Antibody variants against an Oscillibacter DUF3343 protein

A glutamate on a helix, with a methionine one turn before it and arginines just after, marks this site on a DUF3343 domain-containing protein from Oscillibacter. Leucine-bearing strands and nearby loops complete the surface. The binder is an antibody Fv with a heavy chain (HC) and a light chain (LC). Every structure and outcome here is computed, and no affinity has been measured.

Target sequence: MRRRIPRCVVSFHTTAGAMAAERLCRREGLEGKLISVPRSITSDCGLAWSAPPELREILERRFREAGIEAAGFHALTL

Starting design: VH: QITLKESGPTLVKPTQTLTLTCTVSGFSLTSAYVHWIRQPPGKALEWLGVIFDSGSKAYNAAFMSRLTITKDNSKNQVVLTMNNMDPVDTATYYCARSEIGTMYFDYWGQGTLVTVSS VL: DIQMTQSPSSLSASVGDRVTITCKASQDINDSLAWYQQKPGKAPKLLIYDATTRATGVPDRFSGSGYGTDFTFTISSLQPEDIATYFCQQMDKAPLTFGQGTKLEIK

In silico complex, binder last:
């Protein structure tokens, strides 16, 4: 059984939003990865961004500033 | 030059597990996404899933219970495993590349026809 | 899942004709649409992405337009080598879904 750890999971309305978030995070050195959206989250697009929990505030600010509309920010253990 | 090639059995019996290997060349699996897509005879293409550069995966929910995608970055191989095959799974199976940040397929393998019959 | 419906299913045209194929999404996909060409026995080839952008090396006679739910693919002057099946693909939401294809033949 894999060790589960806390994550900030960001959901999006579209795959374009999820991809834009990935590009921004790679460009700016913000740790994270694309995942399939967890079952506990309702999402239209099916993709999410998983990041360390301590990045939540930075991600909220940077996504807003870059015009990337998140559907939600979720604290989950994955 | 960028290429992808599917390999594996062309005939599978019902209930058996299909394993297909996509061997890539001309790019690193750490710098692209690889998708599996199939086309049943005379029908539309069906997206099965993707393995991201990170090794994370996303699957089509319709196949999720019996589908596994894995990769070995050092061998340039992406592996599709599909359990409990049925005649309706007869299709041409493709692997295809998308660039990081995209979900459209700029390079495709030639495809391999998998027939599921007794 | 987003259903993609193409029209027509097949068509015949003469060399030099303007050819138009449409693709309709069951819900708004913005501009998240690609068009592919597939010749018999060959892998698909990407022609258009983001609804309107030609992929590298694709001739100017191929174009795409549309936004939202209604999309059009056009060949401005049909050439003999354009005989193929053409299909659209949406990438707005997973699972990624494809149109059923349009088979294009020469009269």
């Amino acid at each position: 059984m894999r060790r589960r750890i806390p994550r900030c999971v960001v959901s999006f309305h579209t795959t374009a939003g999820a991809m834009a978030a990935e590009r921004l995070c790679r460009r700016e050195g913000l740790e994270g990865k694309l995942i399939s959206v967890p079952r506990s989250i309702t999402s239209d697009c099916g993709l999410a961004w998983s990041a360390p929990p301590e990045l939540r505030e930075i991600l909220e600010r940077r996504f807003r500033e870059a015009g990337i509309e998140a559907a939600g920010f979720h604290a989950l253990t994955l | 030059q960028i290429t992808l090639k599917e390999s594996g059995p062309t005939l599978v019996k019902p209930t058996q597990t299909l394993t297909l290997t996509c061997t890539v060349s001309g790019f690193s699996l750490t710098s692209a996404y690889v998708h599996w897509i199939r086309q049943p005879p005379g029908k539309a293409l069906e997206w099965l899933g993707v393995i991201f550069d990170s090794g994370s995966k996303a699957y089509n929910a319709a196949f999720m219970s019996r589908l596994t995608i894995t990769k070995d970055n050092s061998k340039n191989q992406v592996v599709l495993t599909m359990n409990n095959m049925d005649p309706v799974d007869t299709a041409t199976y493709y692997c295809a590349r998308s660039e990081i940040g995209t979900m459209y397929f700029d390079y495709w393998g030639q495809g391999t026809l998998v027939t599921v019959s007794s | 899942d987003i259903q993609m419906t193409q029209s027509p299913s097949s068509l015949s045209a003469s060399v030099g004709d303007r050819v138009t194929i449409t693709c309709k999404a069951s819900q708004d996909i913005n501009d998240s649409l690609a068009w592919y060409q597939q010749k018999p026995g060959k892998a698909p080839k990407l022609l258009i992405y983001d609804a309107t952008t030609r992929a590298t090396g694709v001739p100017d006679r191929f174009s795409g337009s549309g936004y939202g739910t209604d999309f059009t693919f056009t060949i401005s002057s049909l050439q003999p080598e354009d005989i193929a099946t053409y299909f659209c693909q949406q990438m707005d939401k997973a699972p990624l879904t494809f149109g059923q294809g349009t088979k294009l033949e020469i009269k």

Numbering runs sequentially along each chain rather than by an antibody scheme. At the start, HC Y33 and HC M103 rest against target M19, and HC Y33 hydrogen bonds to target E22. The HC G101 backbone bonds to target E22 and R23. HC I100 lies against target R26, which forms a salt bridge with HC D53. HC F52, S56 and A58 meet the strand at target L34 and S36, while LC residues 91 to 94 reach target T14, T15, D44 and C45. This design is the running best until a variant beats it.

Round 1 pairs HC Y33F with LC K93Y and is predicted to bind far worse. Phenylalanine lacks the hydroxyl that bonds to target E22, and tyrosine puts a neutral ring where lysine lies against target C45 and the acidic D44. The variant has no reliable placement, and the two effects cannot be separated.

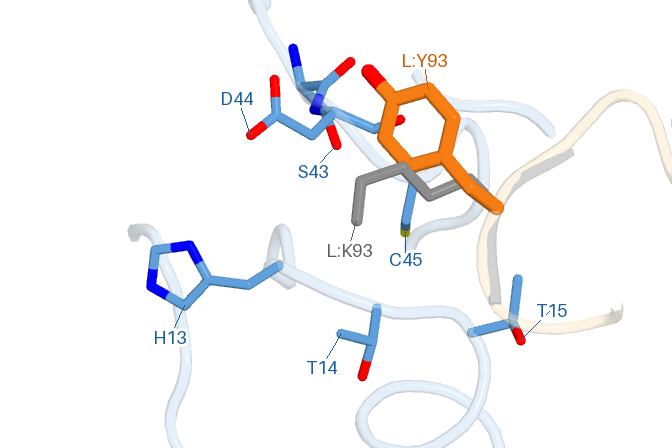
LC K93Y overlaid on the earlier pose, with the old side chain gray, the new one orange, and target residues including D44 and C45 blue. Here and below, any dashes link polar atoms that lie close in one sampled model; the description keeps to bonds found in a majority of the models.

Round 2, HC G101V with LC N30H, comes out far behind in the prediction. The glycine in CDR-H3 holds its backbone against target E22 and R23, where a branched valine may be hard to accommodate. LC N30 only grazes target T14, but without a trustworthy structure neither replacement can be cleared.

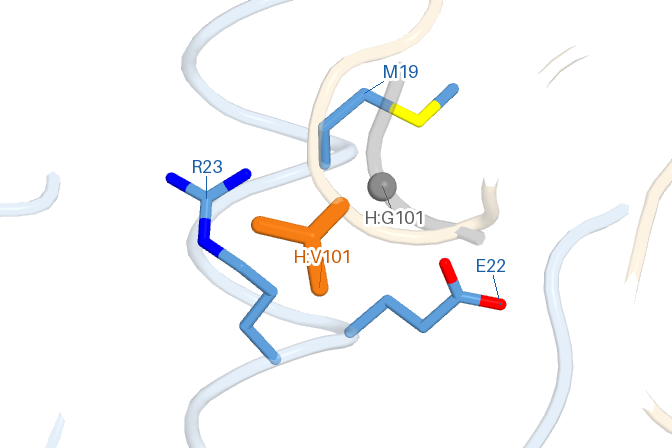
HC G101V overlaid on the earlier pose beside target M19, E22 and R23.

Round 3 combines HC D53G and HC S56R, and the result is expected to be a much weaker binder. Glycine removes a negative charge near target E22 but also gives up the salt bridge to target R26. Arginine is far longer than the serine that bonds to the target L34 backbone. The new contacts are too uncertain to read.

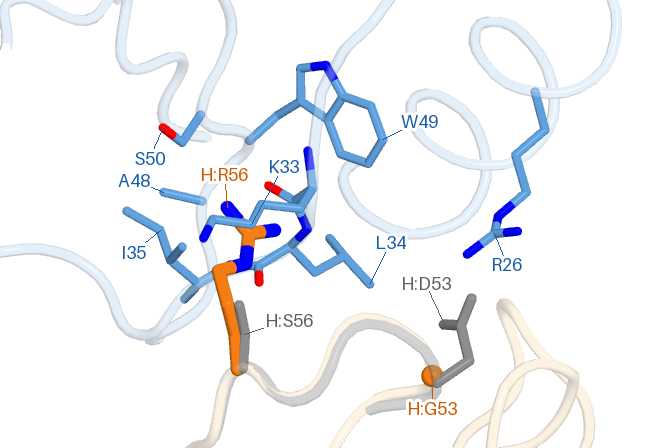
HC D53G and HC S56R on the earlier pose, near target R26, K33 and L34.

Round 4 makes the single replacement HC F52Y, which is far less likely to bind, by the model. The phenylalanine in CDR-H2 presses against target L34, and with just a hydroxyl added, no dependable complex emerges. Perhaps this nonpolar spot offers the hydroxyl neither room nor a partner.

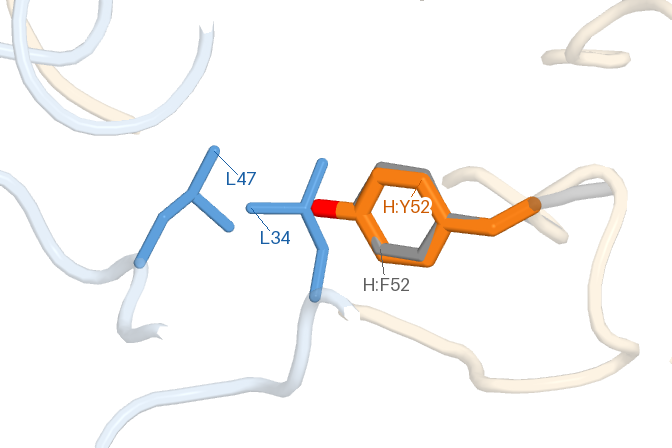
HC F52Y on the earlier pose, with target L34 and L47.

Round 5 brings HC G101S and HC T102I, and the pair is predicted to bind far better. Serine keeps the backbone hydrogen bonds to target E22 and R23, adds a side-chain bond to that glutamate, and nestles against target M19 and R23. Isoleucine, like the threonine before it, only brushes target M19. Elsewhere, HC S54 gains contact with target K33. The contacts suggest that a small hydroxyl suits the carboxylate, though serine is not tested alone. Both replacements enter the running best.

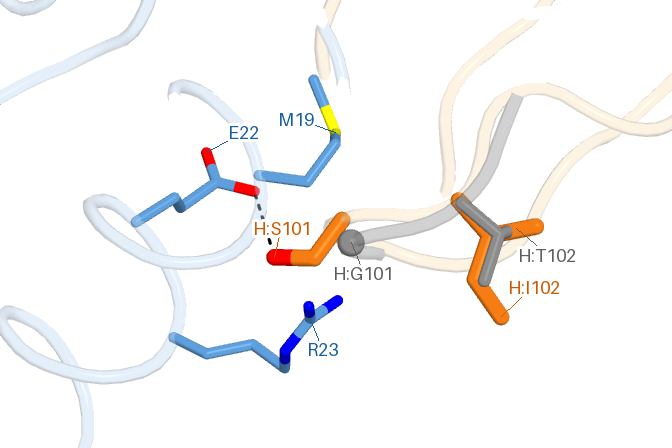
HC G101S and HC T102I beside target M19, E22 and R23.

Round 6, LC M91T with LC D92L, comes out behind in the prediction. LC position 91 loses its backbone bond to target T15. The new leucine still lies on target T14 and bonds backbone to backbone with target T15, and now A16 too. Farther along CDR-L3, LC K93 leaves target D44 and C45, and LC A94 trades its bond to target C45 for one to T15. That loosening may outweigh new packing by HC Y33 and F52. Neither replacement is kept.

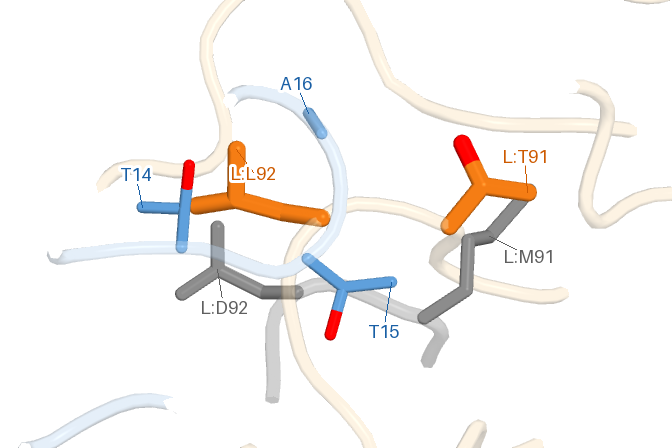
LC M91T and LC D92L with target T14, T15 and A16.

Round 7 tries LC A94L alone, and this variant is expected to be a stronger binder. Leucine preserves alanine's backbone bond to target C45 and extends onto target G46 and L47. HC F52 now touches target L47 as well, while LC D92 gives up part of its hydrogen bonding to target T15. The larger side chain plausibly completes a hydrophobic cluster spanning both antibody chains. It joins the running best.

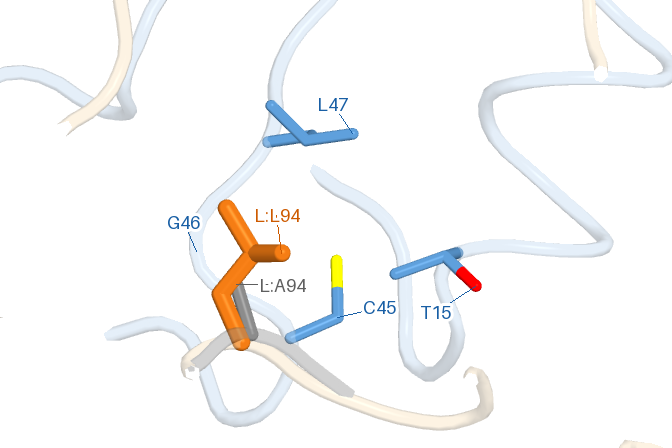
LC A94L with target T15, C45, G46 and L47.

Round 8 makes the replacement HC S101K and is predicted to bind much worse. Lysine still lies against target R23 but loses serine's hydrogen bonds and its contact with target M19. HC Y33 lets go of target E22, and HC I100 shifts from target R26 to R23. A positive charge near a glutamate looks attractive, yet no salt bridge appears, probably because lysine is too long for this position.

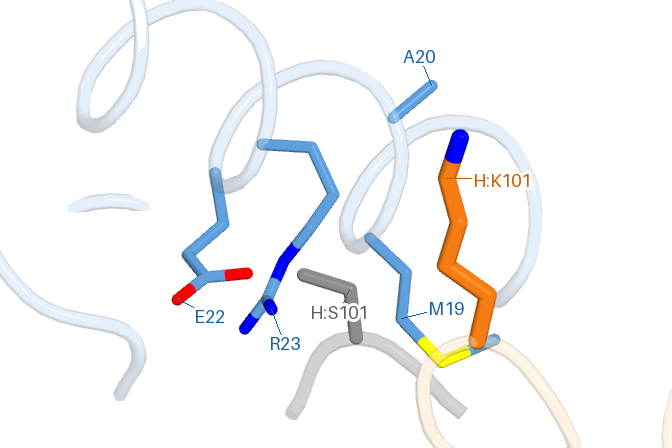
HC S101K among target M19, A20, E22 and R23.

Round 9 joins HC F52L to LC L94Y and falls far behind in the prediction. The HC leucine touches target L34 but no longer reaches L47. The LC tyrosine covers target T15, G46 and L47, yet the backbone bond to target C45 is gone, as is the contact of LC K93 with that cysteine. Either the lost packing or the disturbed loop could be responsible.

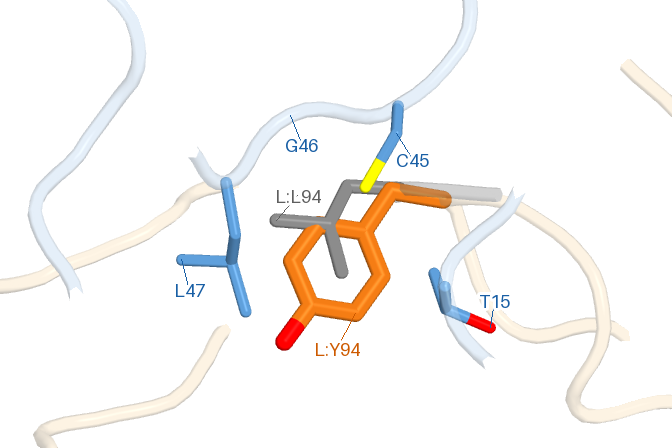
LC L94Y beside target T15, C45, G46 and L47.

Round 10, HC S101K with LC D92H, is much less likely to bind, by the model. Histidine replaces an aspartate that meets target T14 and T15, and no reliable arrangement shows what it does there. The lysine is already costly alone in round 8, and histidine does not rescue it.

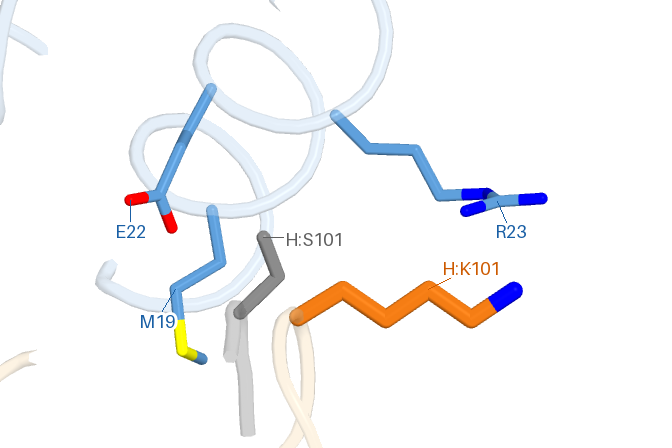
HC S101K with target M19, E22 and R23.

In round 11, HC F52K and HC S56R give what is expected to be a far weaker binder. Long, positive side chains replace the ring on target L34 and L47 and the serine at the strand's backbone. Burying charge against leucines is generally costly, although the modelled complex is too uncertain to confirm that explanation.

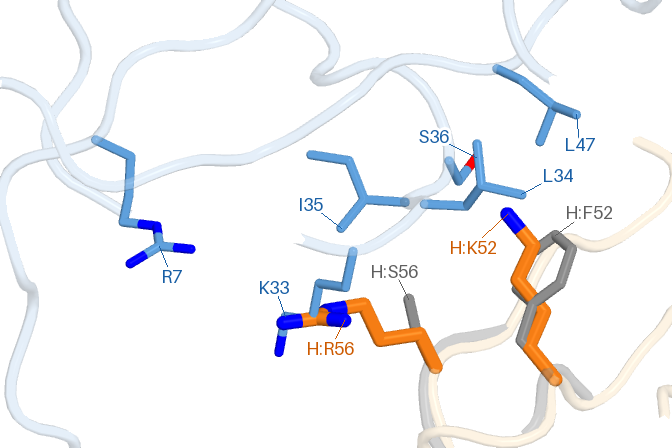
HC F52K and HC S56R on the earlier pose, near target K33, L34 and L47.

Round 12 couples HC F52Y with HC I100V and is predicted to bind far worse. Valine shortens the side chain lying on target R26, and tyrosine again brings a hydroxyl toward the target leucines. The antibody finds no convincing position, as with tyrosine alone, so little can be learned about valine.

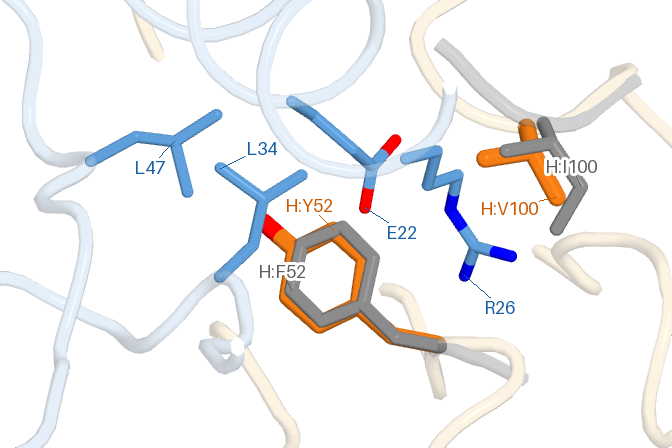
HC F52Y and HC I100V on the earlier pose, with target E22, R26, L34 and L47.

Round 13, HC Y33F with LC L94A, comes out far behind in the prediction. Alanine removes the reach onto target G46 and L47, and phenylalanine cannot bond to target E22. No clear binding mode remains. Since earlier designs dock with alanine, suspicion falls on the missing hydroxyl, though that replacement is not isolated.

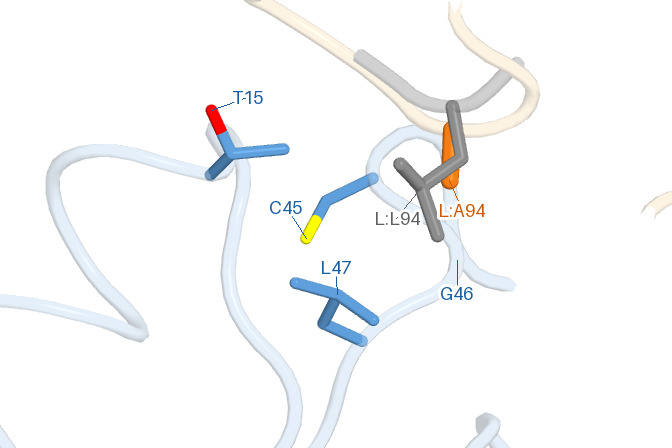
LC L94A near target T15, C45, G46 and L47.

Round 14 introduces HC F52H and LC K93S, leaving the design far less likely to bind, by the model. Histidine offers target L34 and L47 a smaller, more polar ring, while serine lacks lysine's length and charge beside target D44 and C45. With the placement uncertain, contacts cannot tell which matters more.

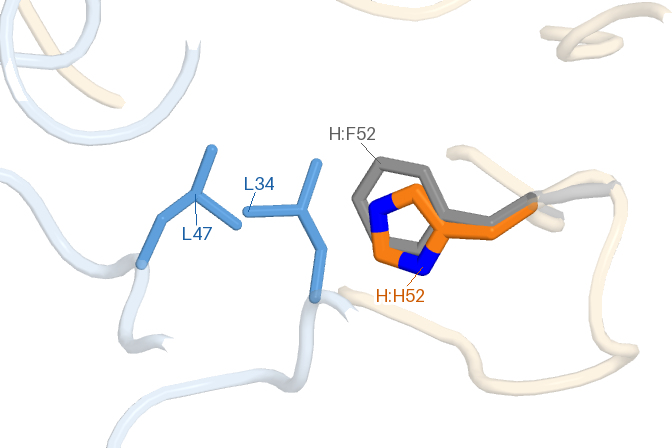
HC F52H overlaid on the earlier pose beside target L34 and L47.

Round 15 pairs HC F52Y with HC D53R and is expected to be a much weaker binder. Arginine might complement target E22, but it turns the attraction to target R26 into a possible repulsion. There is no credible structure to inspect, and the tyrosine alone could explain the drop.

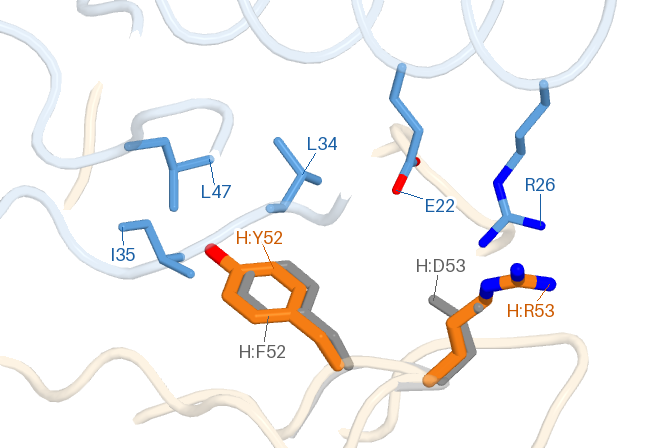
HC F52Y and HC D53R on the earlier pose, near target E22, R26, L34 and L47.

Round 16, HC S56G with LC S32D, is predicted to bind much worse. Glycine loses the hydrogen bond to the target L34 backbone, and HC S54 leaves target K33. The LC aspartate, like the serine it replaces, hardly meets target A16. The visible losses lie in CDR-H2, but a cost from the added charge cannot be excluded.

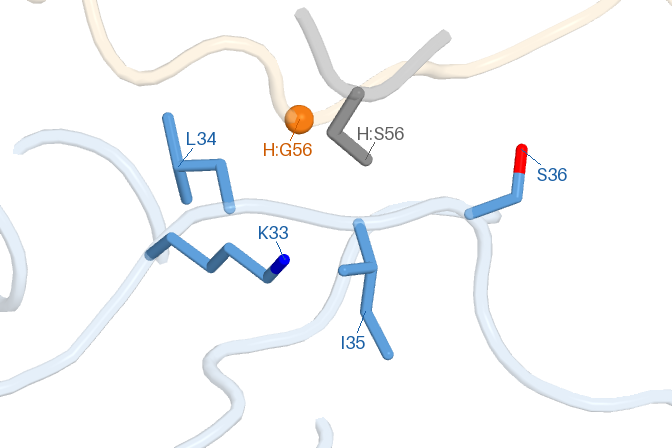
HC S56G along target K33, L34, I35 and S36.

Round 17 tests HC F52V alone, and it lands far behind in the prediction. Valine holds target L34 but misses L47. HC S54, S56 and K57 gain contacts along the target strand, while LC M91 loses target T15 and LC K93 loses target D44 and C45. The full ring may act as a spacer that lets both chains sit on the target together.

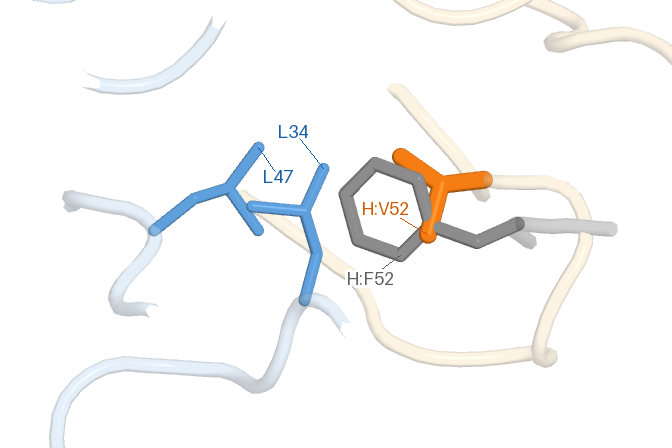
HC F52V with target L34 and L47.

Round 18 combines HC S56G and HC S101N and is much less likely to bind, by the model. Asparagine bonds to target E22 and the M19 backbone, but serine's backbone bonds to target E22 and R23 disappear. Glycine again forfeits the bond to target L34. New backbone bonds from HC K57 and Y59 to target S36 apparently do not compensate, and either replacement may contribute to the loss.

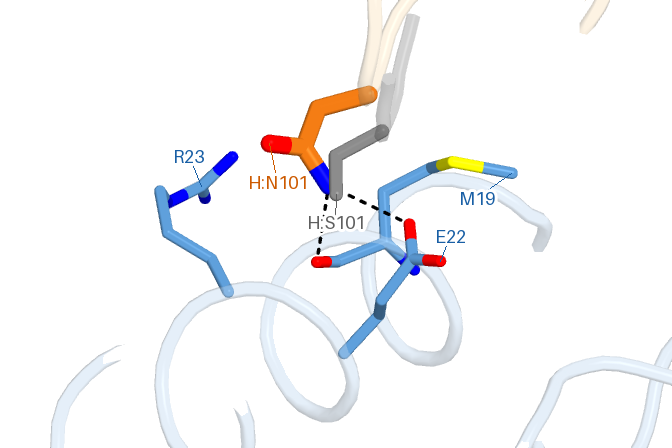
HC S101N beside target M19, E22 and R23.

The overall best is the round 7 design, carrying HC G101S, HC T102I and LC A94L. It is predicted to bind far better than the start, and its interface is modelled with confidence.

Final design: VH: QITLKESGPTLVKPTQTLTLTCTVSGFSLTSAYVHWIRQPPGKALEWLGVIFDSGSKAYNAAFMSRLTITKDNSKNQVVLTMNNMDPVDTATYYCARSEISIMYFDYWGQGTLVTVSS VL: DIQMTQSPSSLSASVGDRVTITCKASQDINDSLAWYQQKPGKAPKLLIYDATTRATGVPDRFSGSGYGTDFTFTISSLQPEDIATYFCQQMDKLPLTFGQGTKLEIK

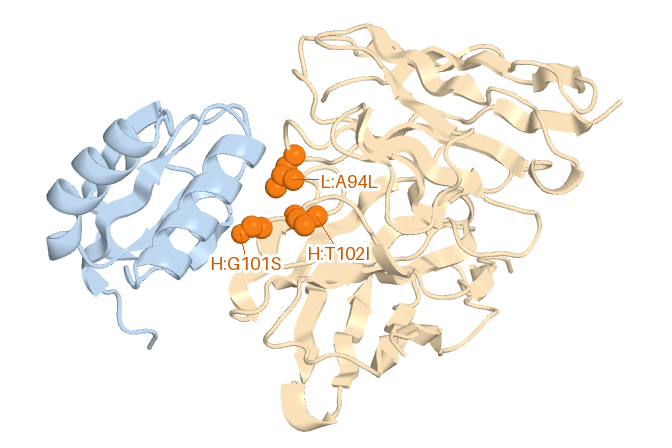
The whole final complex, with the target pale blue, the binder pale orange, and side chains that differ from the start as orange spheres.

At the target helix, the predictions favor hydroxyls directed at E22: a small serine at HC 101, whose backbone also bonds to target E22 and R23, and tyrosine at HC 33. The serine's gain comes together with isoleucine at HC 102, and the case for the tyrosine rests on paired replacements. Around them, the favored design keeps HC M103 on target M19, and HC D53 and I100 on target R26.

At target L34 and L47, the predictions favor closely fitted nonpolar side chains, with phenylalanine at HC 52 spanning both and leucine at LC 94 covering the latter. Hydrogen bonds to the target backbone frame this patch, from HC S56 to target L34 and from the CDR-L3 main chain to target T15 and C45, with LC K93 lying against target D44.

The clearest things to avoid are lysine at HC 101 and tyrosine or valine at HC 52, each predicted to be very costly alone. Variants that give up the framing hydrogen bonds also fall behind in the prediction, even when they gain contacts elsewhere.